The target was a SnoaL-like domain-containing protein from Bacteroidota, and the sequence used may represent just one domain of it. The site combined a glycine- and methionine-containing loop, neighbouring strands and the edge of a helix, mixing hydrophobic side chains with charged ones and exposed backbone.

Target sequence: MENLKTFFQELYYNFNTRKIDLVIARMTDDVKWANGMEGGYVFRHKGVKEYWTRQFTMIRSNVTPLEIEQEKDLVKIKVHQVVHDLNETLLSDEIVYHYFRMRGDRIAGFDIGKAP

The binder was a 125-residue nanobody, numbered here sequentially rather than by an antibody scheme.

Starting design: QVQLVESGGGSVQAGGSLRLSCAASGTFDLIRIMGWFRQAPGKEREGVAALNLGSGSTYYADSVKGRFTVSLDNAKNTVYLQMNSLKPEDTALYYCAARFMAYGGELDPSRYFYWGQGTQVTVSA

Predicted starting complex, target first:
Amino acid sequence: MENLKTFFQELYYNFNTRKIDLVIARMTDDVKWANGMEGGYVFRHKGVKEYWTRQFTMIRSNVTPLEIEQEKDLVKIKVHQVVHDLNETLLSDEIVYHYFRMRGDRIAGFDIGKAP
Amino acid sequence: QVQLVESGGGSVQAGGSLRLSCAASGTFDLIRIMGWFRQAPGKEREGVAALNLGSGSTYYADSVKGRFTVSLDNAKNTVYLQMNSLKPEDTALYYCAARFMAYGGELDPSRYFYWGQGTQVTVSA
């Protein structure tokens, strides 16, 4: 689990610091990625990059991983998500669950779930 | 900051109608979902209706389907709850709420961050 913990700690660090090309490099070419802002999904590296580029023009999101669990190719992460608009107005401060479907050492799918 | 102000509550006889309004101020164009919730004395707050402001999708509790309608007036930054065929069991304090993300749980009050102060609806037999 050390490799898994390090992998996701680095993934969230890169997202939080807007190094999105480093995050996208950890995804499969055919990745299916949940669109947390509007619902639904974005697809492939280009889709994810366009989504995050658009997101950064509207909000600032900081996502802290708290707990990591894995069962086979599914990784469940409890996260603390804090979202502000570009004028530092707090928009969200909540616990959510991130679900990553792995294919080898890359992410093939991402879903967002409710807290149990 | 986002502020939500409800209005339109009151007393009505069973079978009557009321229209609740929720005026939003502040960062309205970033709001993704507006929800209506209610709390009767001694009960937990429950979801009534919700509207995804982007997609136009609507969500209703089973107990109000066909009687209540949620809608948006974009020009006034206002969401409405039209309540028809009111019943005594609809008596509650009604709240408007807003969230800035759209990942399900539209009728789950724990998913909403900004809340109004509430408006009382009383339905007499």
């Amino acid at each position: 689990m050390e490799n898994l913990k390090t992998f996701f700690q680095e993934l969230y660090y890169n997202f939080n610091t807007r190094k999105i090309d480093l995050v996208i490099a950890r995804m499969t070419d055919d990745v299916k990625w949940a669109n947390g802002m509007e619902g639904g999904y974005v697809f492939r590296h280009k889709g994810v990059k366009e989504y995050w580029t658009r997101q950064f023009t509207m909000i600032r999101s900081n996502v802290t991983p708290l707990e990591i669990e894995q069962e086979k190719d599914l990784v469940k992460i409890k996260v603390h998500q804090v979202v502000h608009d570009l004028n530092e107005t707090l928009l969200s401060d909540e616990i959510v669950y991130h679900y990553f479907r792995m294919r080898g050492d890359r992410i093939a799918g991402f879903d967002i779930g409710k807290a149990p | 900051q986002v502020q939500l102000v409800e209005s339109g509550g009151g007393s009505v006889q069973a079978g009557g109608s009321l229209r609740l309004s929720c005026a939003a101020s502040g960062t309205f164009d970033l709001i993704r979902i507006m929800g209506w919730f209610r709390q009767a004395p001694g009960k937990e707050r429950e979801g009534v209706a919700a509207l995804n402001l982007g997609s136009g999708s609507t969500y209703y509790a089973d107990s109000v389907k066909g009687r209540f309608t949620v809608s948006l007036d974009n020009a006034k930054n206002t969401v409405y709850l039209q309540m028809n065929s009111l019943k005594p069991e609809d008596t509650a304090l009604y709240y408007c709420a807003a969230r800035f993300m759209a990942y399900g749980g539209e009728l789950d009050p724990s998913r909403y961050f900004y809340w109004g102060q509430g408006t009382q609806v009383t339905v007499s037999a």

Every structure and binding outcome below was computed, not measured, and reflects a model's assessment of the interface. Each round mutated the current lead, initially the starting design, which engaged the target mainly through CDR3.

## Round 1: Phe100Pro

The binder's Phe100, in CDR3, rested against the target's Leu91. Compared with the current lead, Phe100Pro was predicted to make a much poorer binder, and was dropped.

The variant could not be placed reliably on the target. Proline removes the aromatic ring and constrains the backbone, so it may have cost both a hydrophobic contact and the loop's shape.

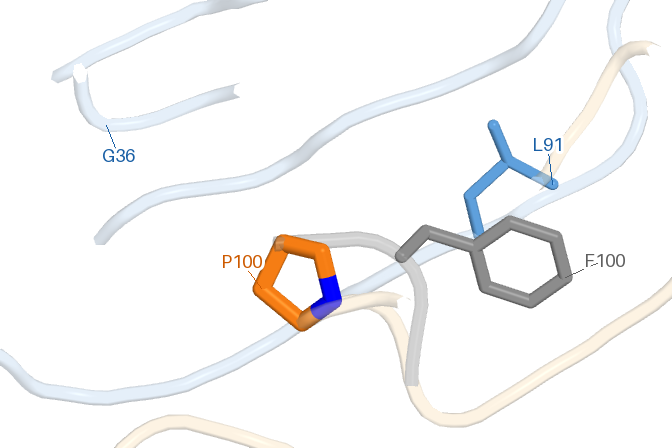
Phe100Pro near the target's Gly36 and Leu91, with the old side chain gray, the new one orange and target residues blue. Each close-up shows one of several predicted models, with close polar atoms joined by dashes; the discussion ignores those that don't recur across predictions.

## Round 2: Tyr103Leu

Tyr103, also in CDR3, lay against the target's Gly36, Glu94, Val96 and Ile112 and hydrogen-bonded to its Gln81. Predicted binding fell after Tyr103Leu, so tyrosine stayed.

No dependable pose emerged. Leucine is shorter and has no hydroxyl, and probably could not serve a patch that is partly greasy and partly polar.

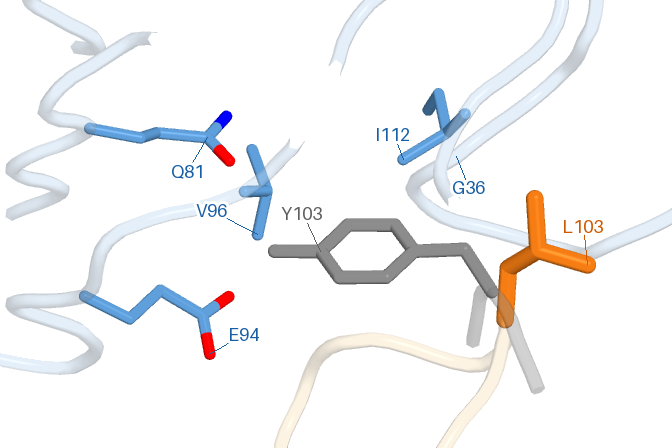
Tyr103Leu with the target's Gly36, Gln81, Glu94, Val96 and Ile112.

## Round 3: Arg32Leu

In CDR1, Arg32 leaned on the target's Met37. Judged against the current lead, Arg32Leu greatly diminished predicted binding and was discarded.

The model found no convincing arrangement for the complex. Although leucine would seem a natural partner for methionine, arginine's reach and its positive charge near the target's Glu38 may have mattered more.

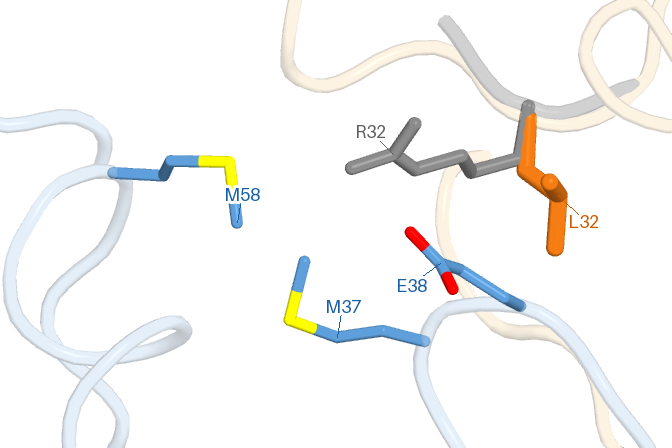
Arg32Leu, with the variant laid onto the earlier design's pose, beside the target's Met37, Glu38 and Met58.

## Round 4: Phe113Leu

Phe113 in CDR3 covered the target's Leu90 and Leu91. Phe113Leu was predicted to give a better binder, and the variant became the current lead.

Leu113 kept both contacts, while the binder's Met101 picked up the target's Val83 and Ser92. Perhaps the smaller side chain, still hydrophobic enough for the leucine pair, let CDR3 settle more closely.

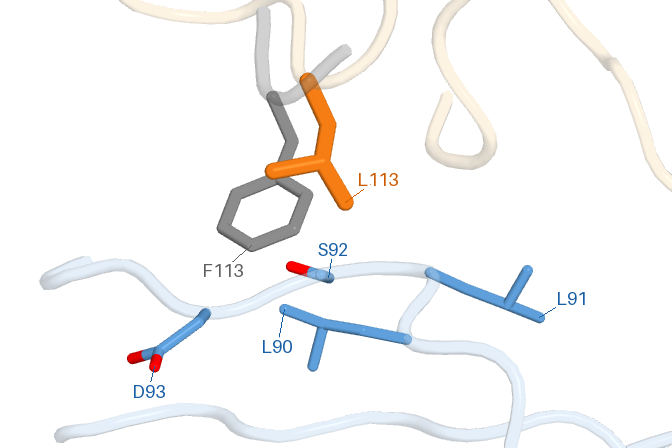
Phe113Leu alongside the target's Leu90, Leu91, Ser92 and Asp93.

## Round 5: Leu30Tyr, Phe100Tyr and Ala102Gly

Leu30 in CDR1 touched the target's Met58 and Asp85, and Phe100 its Leu91. Ala102 in CDR3 made a main-chain hydrogen bond with the target's Gly36 and sat against its Glu38. With all three mutated, modelled binding dropped sharply, and the lead was unchanged.

The pose was too uncertain to interpret. The tyrosines added bulk and polarity at hydrophobic contacts, and glycine may have loosened the paired backbone, but their effects could not be separated.

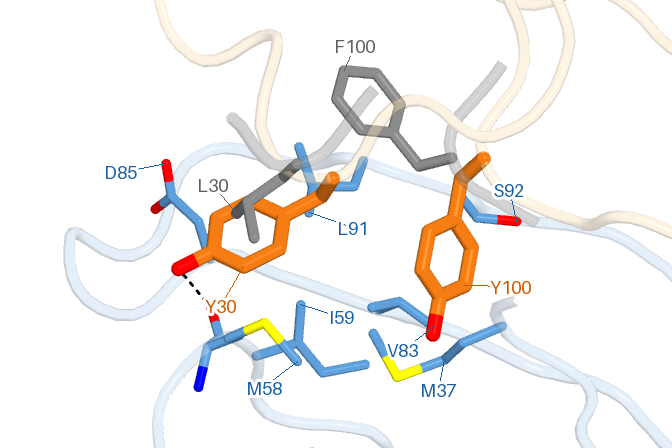
Leu30Tyr and Phe100Tyr among target residues including Met37, Met58, Asp85 and Leu91.

## Round 6: Gly105Ser, Arg111Met and Tyr114Leu

All three positions lay in CDR3. Gly105 grazed the target's Lys114, while Arg111 lay against that lysine and formed a salt bridge with the target's Glu94. The binder's Tyr114 hydrogen-bonded to the backbone of the target's Leu90. Together the mutations greatly weakened predicted binding, and none was kept.

Again there was no trustworthy pose. Methionine cannot form the salt bridge, nor leucine's side chain the hydrogen bond, so either loss, or both, could have been responsible.

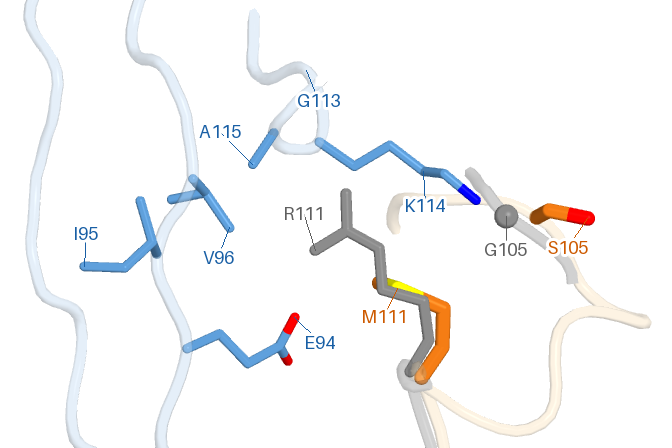
Arg111Met and Gly105Ser near target residues including Glu94, Val96 and Lys114.

## Round 7: Leu30Ile, Asp108Thr and Leu113Phe

Leu30 contacted the target's Met58 and Asp85. In CDR3, Asp108 just brushed the target's Lys114, and Leu113 covered its Leu90 and Leu91. The triple mutant was expected to bind far less well than the current lead and was set aside.

Its placement remained unresolved. Restoring Phe113 undid the favorable mutation of round 4, but branching at position 30 or losing a negative charge near the lysine may also have contributed.

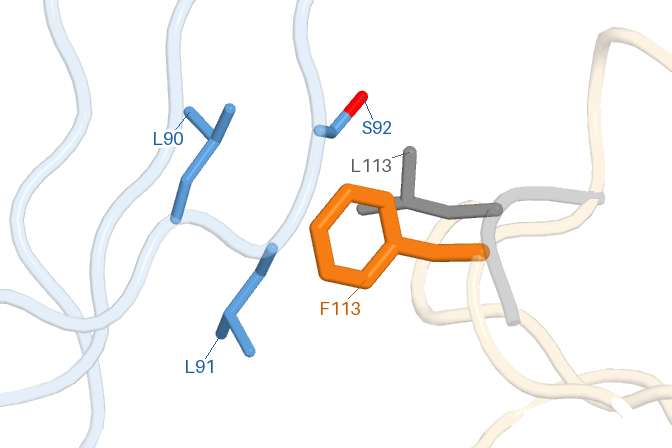
Leu113Phe beside the target's Leu90, Leu91 and Ser92.

## Round 8: Gly54Arg

Gly54 in CDR2 had no consistent contact with the target. Predicted binding after Gly54Arg was essentially unchanged, so the current lead stood.

The new arginine formed a salt bridge with the target's Glu38. Such pairs can yield little when exposed, since the attraction must pay for displacing water and ordering a flexible side chain.

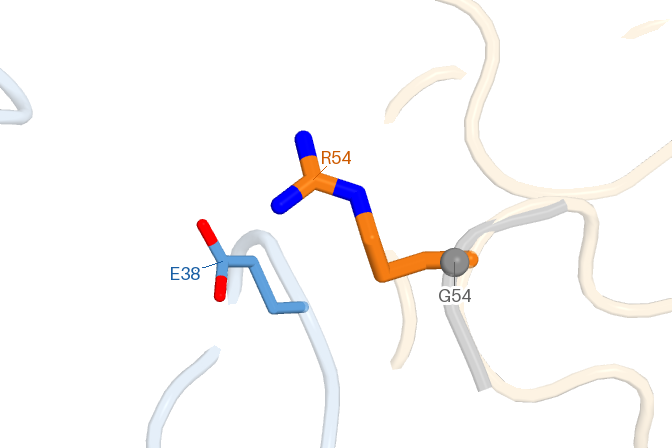
Gly54Arg and the target's Glu38.

## Round 9: Gly105Asp

The binder's Gly105 made only glancing contact with the target's Lys114. Judged against the current lead, Gly105Asp improved predicted binding and was carried forward.

Asp105 had no persistent partner on the target, so the contacts did not explain the gain. Longer-range attraction to the lysine, or a less flexible CDR3, were possibilities.

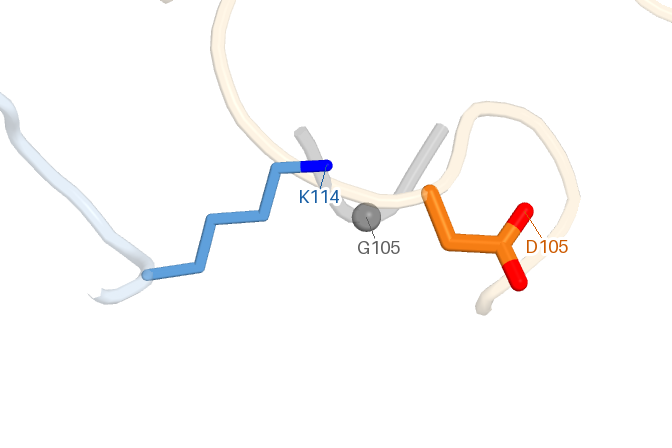
Gly105Asp and the target's Lys114.

## Round 10: Gly54Arg

The same CDR2 mutation was now tested in the lead carrying Asp105, where Gly54 still made no steady contact. It was predicted to leave the binder about as good as before, and was not adopted.

This time the arginine found no lasting partner, which suggested that its earlier salt bridge was marginal.

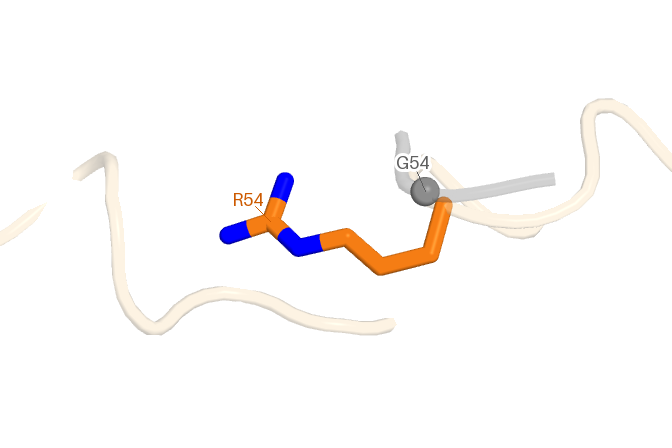
Gly54Arg, with no target residue close enough to be drawn.

## Round 11: Tyr114Phe

The binder's Tyr114 hydrogen-bonded to the main chain of the target's Leu90, and Tyr114Phe removed only its hydroxyl. Modelled binding fell steeply, so tyrosine was retained.

Phe114 lay against the target's Leu91 instead. The binder's Asp105, Asp108 and Arg111 gained contacts with the target's Lys114, including a salt bridge from Asp108. However, Met101 left the target's Ser92, and Tyr103 lost its bond to Gln81. The hydroxyl probably helped hold CDR3 in register.

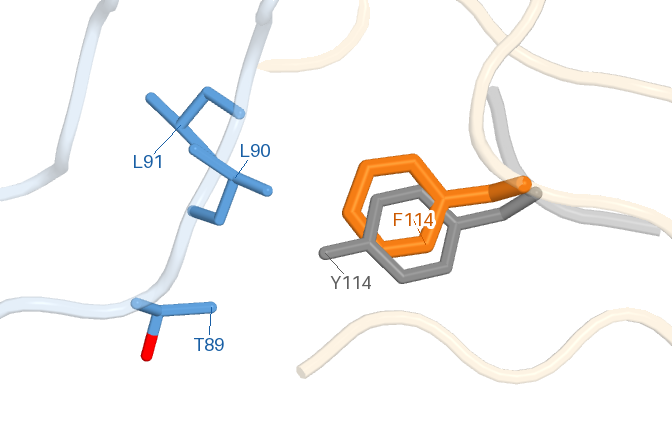
Tyr114Phe beside the target's Thr89, Leu90 and Leu91.

## Round 12: Phe100His

Phe100 still rested on the target's Leu91. Relative to the current lead, Phe100His brought a large loss of predicted binding and was rejected.

His100 kept that contact, and the binder's Asn52, Ala102 and Tyr103 gained hydrogen bonds to the target's backbone from Gly36 to Glu38. Yet Leu113 and Tyr114 both let go of the target's Leu90, and Met101 lost its Ser92. A polar ring probably suited the leucine surface poorly, and the extra bonds did not compensate.

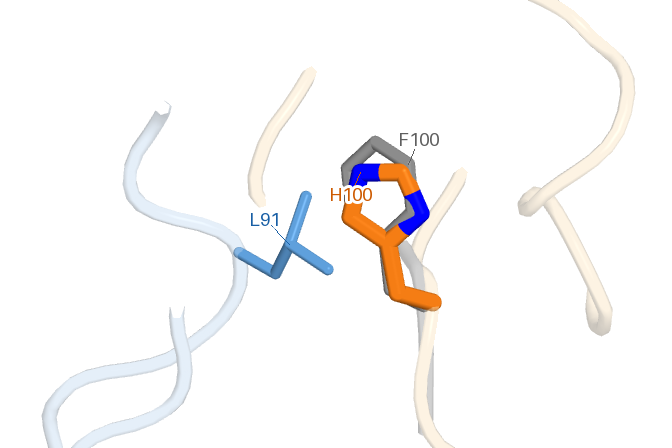
Phe100His and the target's Leu91.

## Round 13: Thr27His, Arg32Met and Phe100Ser

Thr27 in CDR1 hydrogen-bonded to the target's Asp85. Arg32 now lay along the target's Met37 and Glu38, bonding to the methionine's backbone, and Phe100 met its Leu91. The combination was predicted to make a poorer binder, and the current lead remained.

His27 only skimmed the target's Thr89, Met32 kept just the Glu38 contact, and Ser100 still touched Leu91. The binder's Leu30 also reached Leu91, while Ala102 and Tyr103 added main-chain bonds to the target's Met37 and Gly36, respectively. Lost CDR1 hydrogen bonds and reduced hydrophobic surface were plausible causes, though none was isolated.

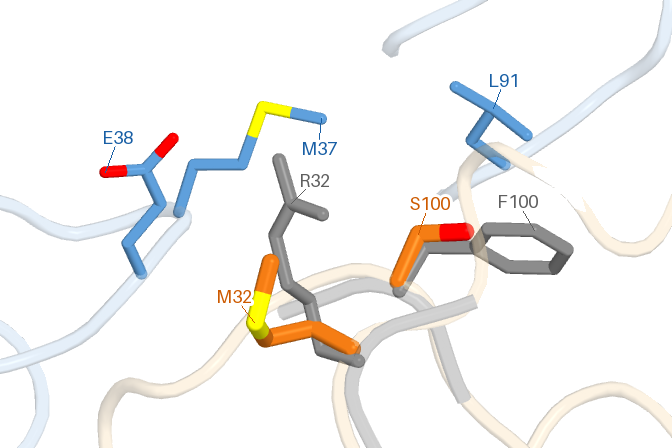
Arg32Met and Phe100Ser with the target's Met37, Glu38 and Leu91.

## Round 14: Tyr114Arg

The binder's Tyr114, bonded to the backbone of the target's Leu90, was exchanged for a flexible, charged donor. Predicted binding declined after Tyr114Arg, and the mutation was dropped.

Arg114 made no steady contact. The binder's Leu30 traded the target's Met58 for Leu91, and Met101 lost Ser92. As with phenylalanine, the missing backbone bond was the likely cost, although the contacts did not explain why arginine suffered less.

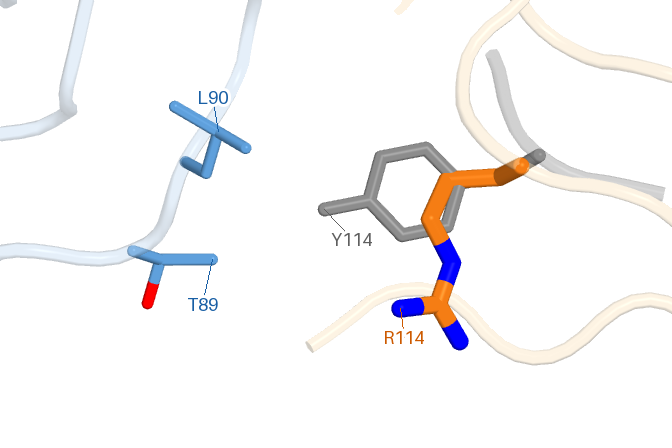
Tyr114Arg near the target's Thr89 and Leu90.

## Round 15: Ile33Val, Gly54Arg and Arg99Leu

Ile33 in CDR1, Gly54 in CDR2 and Arg99 in CDR3 all lacked steady target contacts. Against the current lead, the three mutations together improved predicted binding, and all were kept.

Val33 and Leu99 stayed off the target. The binder's Arg54 formed a salt bridge with the target's Glu38, but also approached the like-charged Arg54 of the target. Ala102 gained main-chain bonds to the target's Met37 and Gly39, and Asp105 settled against its Lys114. Meanwhile, Met101 lost Ser92, and Tyr103 lost its Gln81 bond and its packing against Glu94. Since Gly54Arg alone had been neutral, the other mutations may have reshaped the loops, but no single one could be credited.

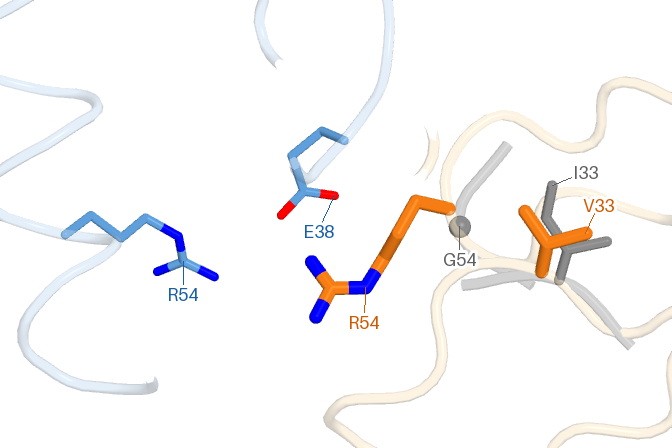
Gly54Arg and Ile33Val with the target's Glu38 and Arg54.

## The resulting design

The best design came from round 15 and carried Ile33Val, Gly54Arg, Arg99Leu, Gly105Asp and Phe113Leu. It was predicted to bind far better than the starting design, with moderate confidence in its interface.

Final sequence: QVQLVESGGGSVQAGGSLRLSCAASGTFDLIRVMGWFRQAPGKEREGVAALNLRSGSTYYADSVKGRFTVSLDNAKNTVYLQMNSLKPEDTALYYCAALFMAYGDELDPSRYLYWGQGTQVTVSA

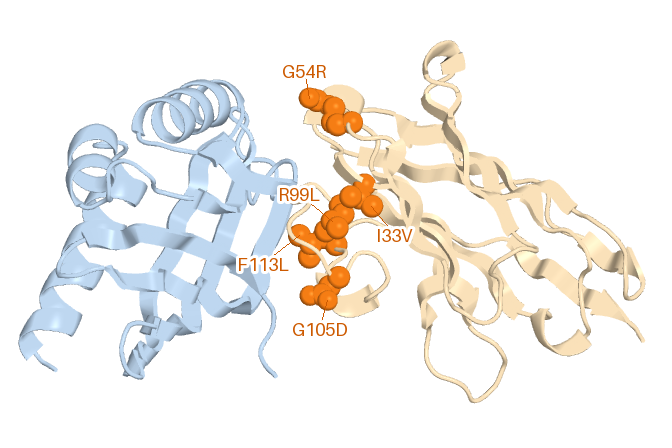
The whole final complex, with the target pale blue, the binder pale orange and side chains differing from the start as orange spheres.

## What this target wants

The predictions favored a CDR3 combining hydrophobic packing with well-placed hydrogen bonds. At the target's Leu90 and Leu91, they preferred phenylalanine at binder position 100, leucine over phenylalanine at 113, and tyrosine at 114 to bond to the backbone. Position 103 also favored tyrosine, which finally lay on the target's Val96 and Ile112 and hydrogen-bonded to Glu94. The binder's Met101 and Ala102 held the target's loop from Gly36 to Gly39, largely through main-chain pairing, though neither was tested alone.

Around this core, the models favored complementary charge: the binder's Arg32 by the target's Glu38 and Asp105 by its Lys114. Salt bridges from Arg111 to the target's Glu94 and from Asp108 to its Lys114 fitted that pattern, with less direct evidence.

The predictions argued against proline or polar side chains at binder position 100, leucine at 32 or 103, and losing the hydroxyl at 114. They also gave little reward for adding a peripheral salt bridge on its own.